The target is the arrestin-like N-terminal domain-containing protein from a Marinimicrobia bacterium.

Target sequence: MKRLIVLILLMAGTPTAQPAPLFEIDVRLRVVNSDMLYVVVQVDNRSGRKVTELAGYITESKPKERIVSEQRIVHVHPYDPVLTDGQTTIRGYTYPFEVSMDHRFRYHISRVTFRNDNRVFAWSPSDGLIRVE

Starting nanobody, numbered sequentially: QVKLQESGGGLVQPGESLTLSCAVSVRISPDWVLGWYRQAPGKQREMVASIILDDFTSYLDSVKGRFTVSRDNTKNTVKLQMNSLKPEDTAIYYCNANNNSSSGEYNYWGQGTQVTVSS

Co-folded model of the target and the binder:
């Protein structure tokens, strides 16, 4: 079994501290039986807050960033245990595998809510929290 | 209907070990996320360990190096090996199984097993 492709965060050696991202996202792939691709999404809550909802999309894209599928994945439903600071949530989705596939898989947080806060946010590393409701 | 049944809880002394087991009533394919959560009195239920595809594991920081999750697909079980137990590990431990696929989203909980680590 060959190693999965892992996204690597590169940090420049600057003396200025950068705030840690509120969430860390890791997407890993596993080919099984030459005909199935398991996409595994790990989200680490580093926000310092209790997360009451967390949902988003796995995007599958071809080269030049052409999105060919989107799949909604909920990591934390309102009825699930809260995801506290420092906790991790893991979810998977199964795709058909194609031998010539050079597709990229990413996860995008489109909905996050916090304990004692009625606002709904999207989140990205570049934009941080953006209120959407 | 999937049923989860935990076993292996009990009363132990600090530094001792326990193995929790969760029997799953149906065959669970490798793409299901299986895991262990715990809830101490007055606290929120928290994830302790989870596993998908037999080797993608995640752990609560305070249990890393002490606890190990594993699954045995031939016996339809998930286990939590708990070593070097501490009083702060005292909680009800719950088994969880969840899956996302084109056929839907599924999420099941066991009824829990008590683990008590005496002072």
């Amino acid at each position: 079994m060959k190693r999965l492709i892992v996204l690597i965060l590169l940090m420049a050696g600057t003396p200025t501290a950068q705030p840690a991202p509120l969430f860390e996202i890791d997407v890993r792939l596993r080919v099984v039986n030459s005909d199935m691709l398991y996409v595994v999404v790990q989200v680490d809550n580093r926000s310092g807050r209790k997360v009451t909802e967390l949902a988003g999309y796995i995007t599958e894209s071809k080269p030049k960033e052409r999105i060919v599928s989107e799949q909604r994945i909920v990591h934390v439903h309102p009825y699930d245990p809260v995801l506290t600071d420092g906790q991790t949530t893991i979810r998977g989705y199964t795709y058909p595998f194609e031998v010539s596939m050079d597709h990229r898989f990413r996860y995008h947080i489109s909905r996050v809510t916090f304990r004692n806060d009625n606002r709904v946010f999207a989140w990205s590393p570049s934009d941080g929290l953006i209120r959407v409701e | 209907q999937v049923k989860l049944q935990e076993s292996g809880g009990g009363l132990v002394q600090p530094g001792e070990s326990l193995t929790l087991s969760c029997a799953v009533s149906v065959r669970i394919s490798p793409d299901w996320v299986l895991g262990w959560y715990r809830q101490a009195p007055g606290k929120q239920r928290e994830m302790v360990a989870s596993i998908i595809l037999d080797d993608f594991t995640s752990y609560l920081d305070s249990v890393k190096g002490r606890f190990t999750v594993s699954r045995d697909n031939t016996k339809n079980t998930v286990k939590l090996q708990m070593n070097s137990l501490k009083p702060e590990d005292t909680a009800i431990y719950y088994c969880n199984a969840n899956n996302n696929s084109s056929s839907g989203e599924y999420n099941y909980w066991g009824q829990g097993t008590q683990v008590t680590v005496s002072s």

All structures and binding effects here come from computation, and none has been measured.

## Trial 1

V33L enlarges the binder's Val33, a CDR1 residue lying against target Arg91. The modelled interface deteriorates sharply, and no reliable binding pose emerges. The starting design may lack room for the extra carbon.

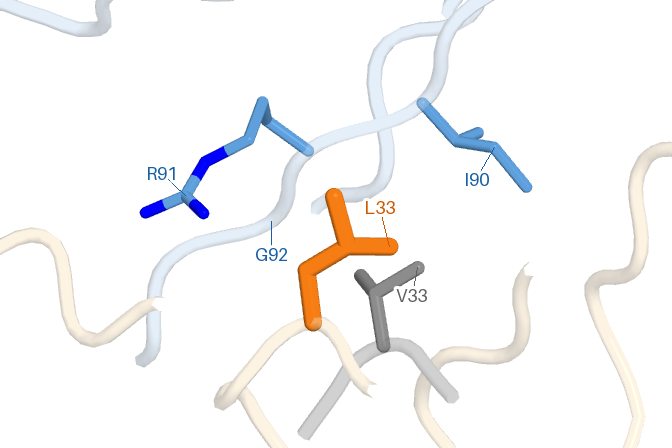
V33L near target Ile90, Arg91 and Gly92, with the old side chain gray, the new one orange and target residues blue. The close-ups each come from a single predicted structure, whose polar contacts are dashed; only those that persist from model to model count as bonds in the text.

## Trial 2

D55T/S102I/E105A changes three polar binder residues. Asp55 in CDR2 forms a salt bridge with target Arg30, while in CDR3, Ser102 has a backbone hydrogen bond to target Tyr93 and Glu105 hydrogen-bonds to target His77. The combination is predicted to impair binding severely, leaving no dependable pose. Threonine cannot form the salt bridge and alanine has no polar side chain, but blame cannot be assigned.

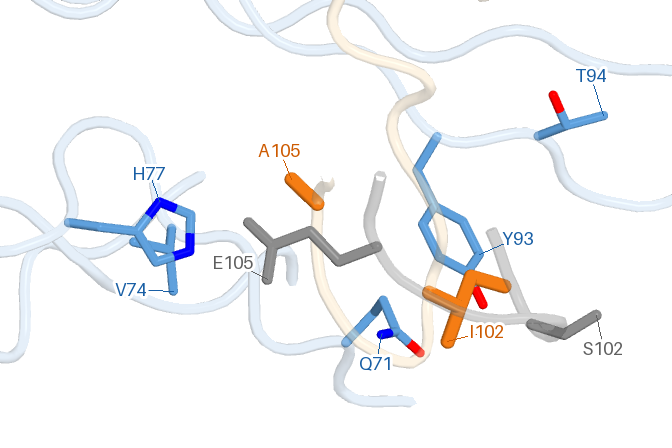
E105A and S102I overlaid on the baseline near target Val74, His77 and Tyr93.

## Trial 3

D31L/V33D moves a negative charge along CDR1. The binder's Asp31 touches target Tyr38 and hydrogen-bonds to Thr94, and Val33 meets target Arg91. The pair is predicted to be strongly deleterious, and the binder's placement becomes uncertain. Leucine cannot keep a side-chain hydrogen bond, and partly burying aspartate may be costly even beside an arginine.

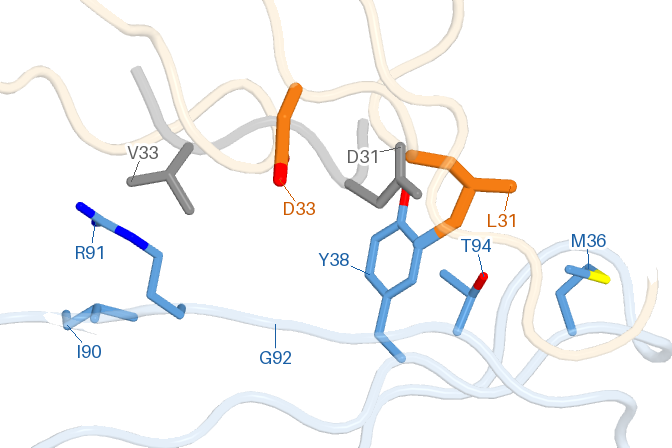
D31L and V33D near target Tyr38, Arg91 and Thr94.

## Trial 4

S58R/S102K/E105Y replaces the binder's Ser58, which rests in CDR2 against target Thr88 and Ile90, along with Ser102 and Glu105, the partners of target Tyr93 and His77. These edits are expected to reduce affinity greatly, and no convincing complex forms. Added bulk and positive charge may be a poor match for this arginine-rich surface.

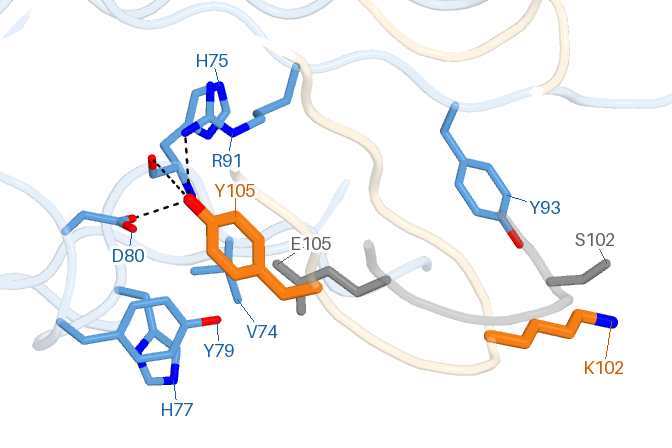
E105Y and S102K near target His77, Arg91 and Tyr93.

## Trial 5

V33F puts an aromatic ring where the binder's Val33 meets target Arg91. This is predicted to destabilize the complex. Phe33 still touches Arg91, but the binder's Ile52 trades target Val40 for Arg91, Asn98 loses Arg91, and Ser102 loses its bond to target Tyr93. The ring seems to fit at its neighbors' expense.

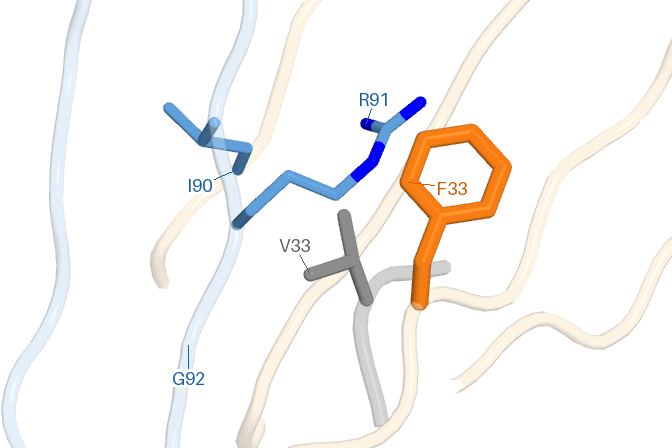
V33F beside target Ile90, Arg91 and Gly92.

## Trial 6

L53G/F56Y alters two hydrophobic CDR2 residues. The binder's Leu53 covers target Arg30 and Tyr38, and Phe56 covers target Arg28, Arg30 and Val40. Predicted binding is badly impaired, with no trustworthy pose. Glycine may leave a cavity and loosen the loop, although the tyrosine hydroxyl could also contribute.

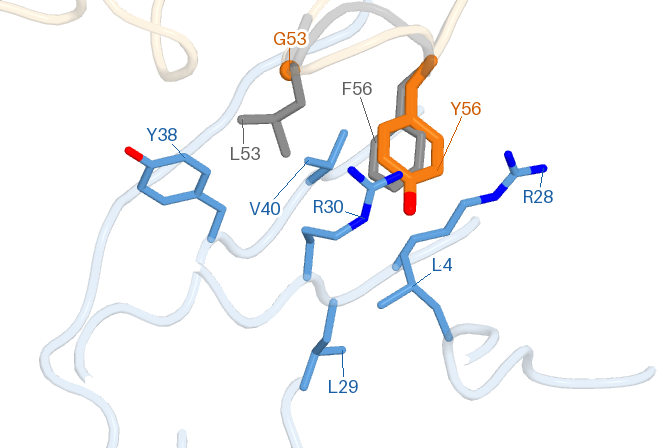
F56Y and L53G overlaid on the baseline near target Arg28, Arg30, Tyr38 and Val40.

## Trial 7

F56V/S102W shrinks the binder's Phe56, over target Arg28, Arg30 and Val40, and enlarges Ser102, bonded to target Tyr93. The modelled interface deteriorates so far that the pose is unresolved. Valine offers the arginines no flat ring and tryptophan may crowd CDR3, so either could be responsible.

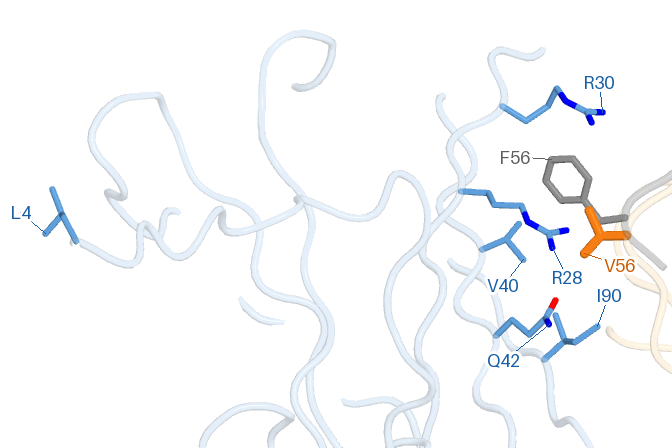
F56V near target Arg28, Arg30 and Val40.

## Trial 8

D55E lengthens the binder's Asp55, the salt-bridge partner of target Arg30, by one methylene. The edit is expected to enhance affinity and joins the baseline. Glu55 keeps the bridge and also lies against Arg30, so the longer side chain probably adds packing while preserving the charge pair.

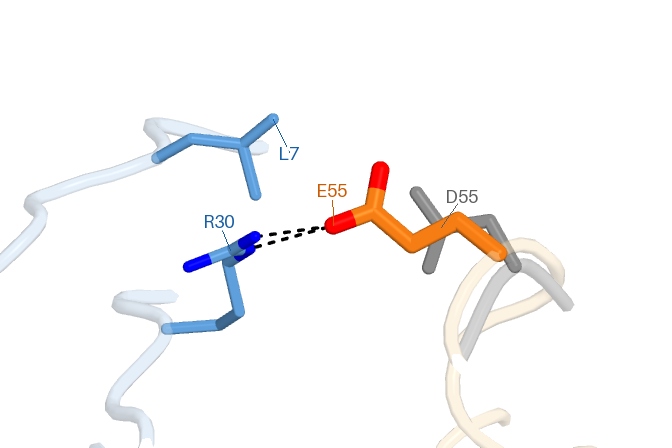
D55E beside target Arg30 and Leu7.

## Trial 9

L53F/F56R/S58G reworks the binder's CDR2, where Leu53 contacts target Arg30 and Tyr38, Phe56 contacts target Arg28 and Val40, and Ser58 contacts target Thr88 and Ile90. The set is predicted to be highly deleterious and yields no credible pose. Repulsion between the new Arg56 and the target's arginines is plausible, though it is not tested separately.

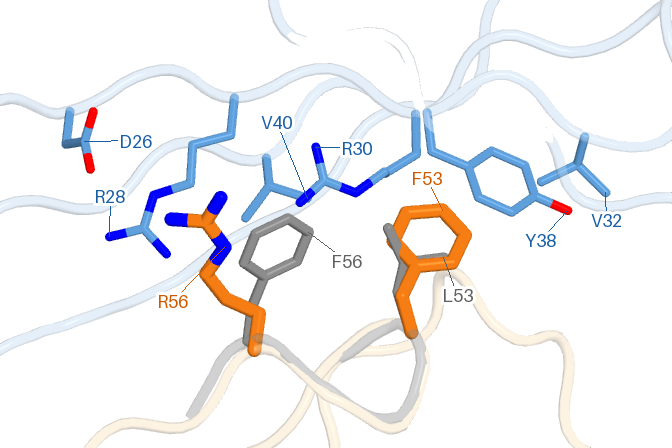
F56R and L53F overlaid on the baseline near target Arg28, Arg30, Tyr38 and Val40.

## Trial 10

D31E/E55D/E105Q changes three binder acids: Asp31 at target Tyr38 and Thr94, Glu55 at target Arg30, and Glu105 at target His77. Together they are predicted to impair binding. Gln105 keeps His77 and adds a hydrogen bond to the target's Val74 backbone, but Glu31 loses the Thr94 bond and Asp55 retains only its salt bridge. Undoing trial 8 likely explains some of the decline.

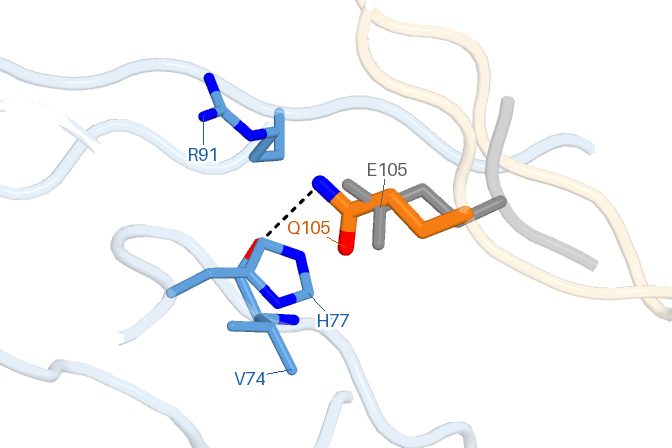
E105Q near target Val74, His77 and Arg91.

## Trial 11

L53F alone replaces the binder's Leu53, which touches target Arg30 and Tyr38. It is predicted to be neutral and is not kept. Phe53 leaves Arg30 and spreads over target Tyr38, Val40, Gly92 and Tyr93, while the binder's Ile52 gains target Arg91 and Gly92. Losses elsewhere may cancel this, as the binder's Asp31, Ser58 and Asn100 let go of target Thr94, Thr88 and Ile73, respectively.

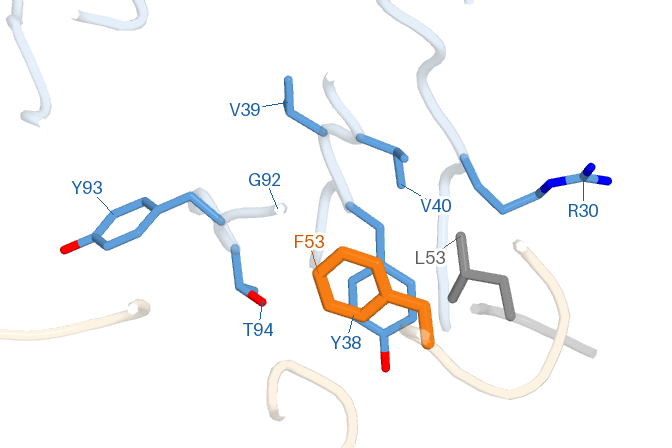
L53F among target Arg30, Tyr38, Val40, Gly92 and Tyr93.

## Trial 12

D31Y/S58A/E105V makes three binder sites less polar: Asp31 at target Tyr38 and Thr94, Ser58 at target Thr88 and Ile90, and Glu105 at target His77. Affinity is expected to fall steeply. Tyr31 reaches target Met36 and forms a backbone hydrogen bond with Tyr38, but Ala58 loses Ile90, and the hydrogen bonds to target Thr94 and His77 disappear, as does the one from binder Ser102 to Tyr93. The new contacts apparently cannot make up for these losses.

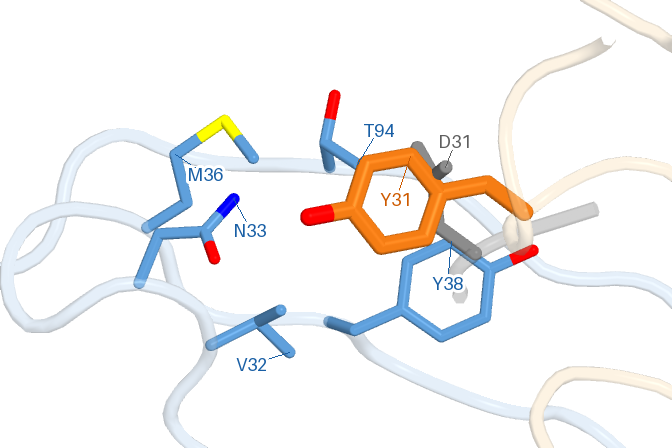
D31Y near target Met36, Tyr38 and Thr94.

## Trial 13

E105D shortens the binder's Glu105, which touches and hydrogen-bonds to target His77. The modelled interface deteriorates. Asp105 keeps both interactions and even adds a salt bridge to target Arg72, so the contacts do not explain the result.

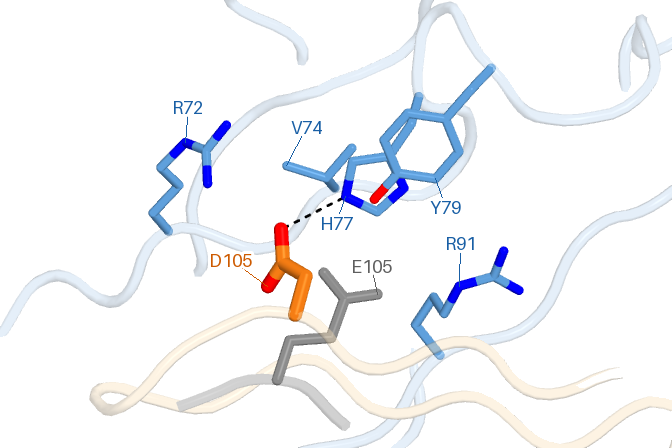
E105D near target Arg72, His77 and Arg91.

## Trial 14

F56Q/E105Y replaces the binder's Phe56, on target Arg28 and Val40, and Glu105, on target His77. The pair is predicted to destabilize the complex greatly, and the binder finds no settled position. Every variant lacking Phe56 has fared this way, which suggests the ring matters, but each carries other edits too.

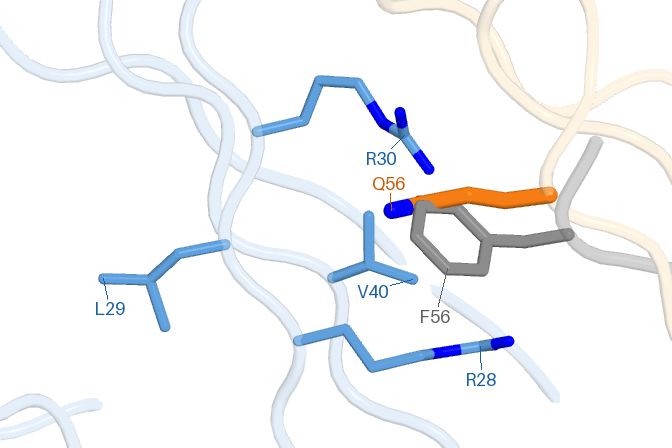
F56Q near target Arg28, Arg30 and Val40.

## Trial 15

L53F/N100Q changes the binder's Leu53, at target Arg30 and Tyr38, and Asn100 in CDR3. Asn100 touches target Ile73 and Tyr93 and hydrogen-bonds to the backbone at Gly92 and Thr94. The pair is predicted to improve binding, and both edits enter the baseline.

Phe53 covers target Tyr38, Val40 and Gly92, and the binder's Asp31 again loses its bond to target Thr94. Gln100 gives up the old hydrogen bonds, lies against target Ile73 and Val74, and bonds to the Val74 backbone. Since L53F alone is predicted to be neutral, N100Q appears to make the difference, at least alongside Phe53. Its longer amide may reach that strand more comfortably.

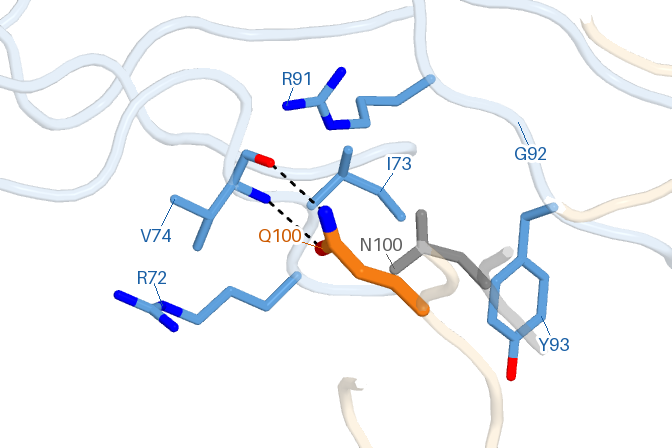
N100Q near target Ile73, Val74, Gly92 and Tyr93.

## Trial 16

I28L/V33L/S58N edits the binder's Ile28, a CDR1 residue with no consistent target contact, Val33, now against target Ile90 and Arg91, and Ser58, which only grazes target Thr88 and Ile90. The modelled interface improves, and all three carry forward.

Leu28 makes no lasting contact either, and Leu33 keeps valine's partners. Asn58 sits against target Thr88 and Ile90 and hydrogen-bonds to the Thr88 backbone. The binder's Phe53 gains target Tyr93, while Ile52 loses target Val40 and Ile90 and Leu60 loses target Gln87. The new hydrogen bond is a plausible contributor, but no edit is isolated. Given trial 1, tolerance for Leu33 seems to depend on the surrounding sequence.

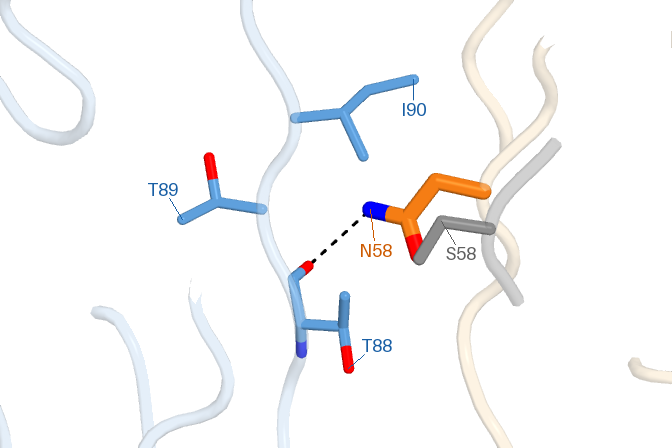
S58N beside target Thr88, Thr89 and Ile90.

## Trial 17

D31Y replaces the binder's Asp31, which by now only brushes target Thr94. It is predicted to be strongly deleterious. Tyr31 and the binder's Phe53 both come to rest on Thr94, so the contacts offer no clear explanation. The aspartate may help through its charge or by shaping CDR1.

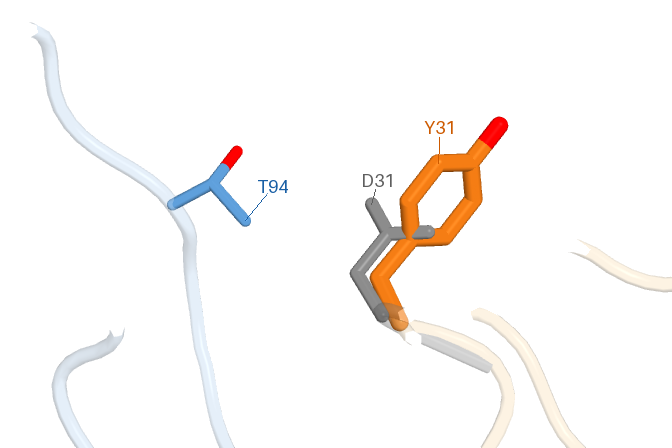
D31Y beside target Thr94.

## What this target wants

The best design is the trial 16 baseline, I28L/V33L/L53F/D55E/S58N/N100Q, whose confidently modelled interface is greatly improved over the start.

Final sequence: QVKLQESGGGLVQPGESLTLSCAVSVRLSPDWLLGWYRQAPGKQREMVASIIFDEFTNYLDSVKGRFTVSRDNTKNTVKLQMNSLKPEDTAIYYCNANNQSSSGEYNYWGQGTQVTVSS

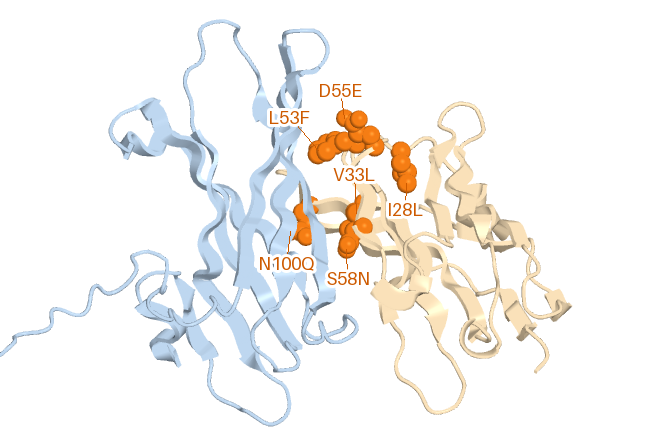
The final complex, with the target pale blue, the binder pale orange and side chains that differ from the start as orange spheres.

The predictions favor a binder that covers the target's strands with hydrophobic CDR2 side chains next to an acid. Phe56 lies over target Arg28, Arg30 and Val40, and Glu55 pairs with Arg30, where it outperforms aspartate. Phe53 spans target Tyr38, Val40, Gly92 and Tyr93, though it brings no predicted gain alone. An aliphatic residue at binder position 33 suits target Ile90 and Arg91, with leucine tolerated only in the later design.

They also favor polar residues that reach the target's backbone, as with Gln100 at target Val74 and Asn58 at target Thr88. The binder's Ser102 keeps its backbone bond to target Tyr93. In the framework, Tyr37 and Arg45 rest on target Pro81 and Gln44 bonds to target Arg115, though none of these is varied.

The single edits argue against Tyr31, Phe33 and Asp105 in the binder, even where they add contacts. Less certainly, the combined edits argue against replacing Phe56, enlarging Ser102, removing the acid at 55 or adding positive charge near the target's arginines.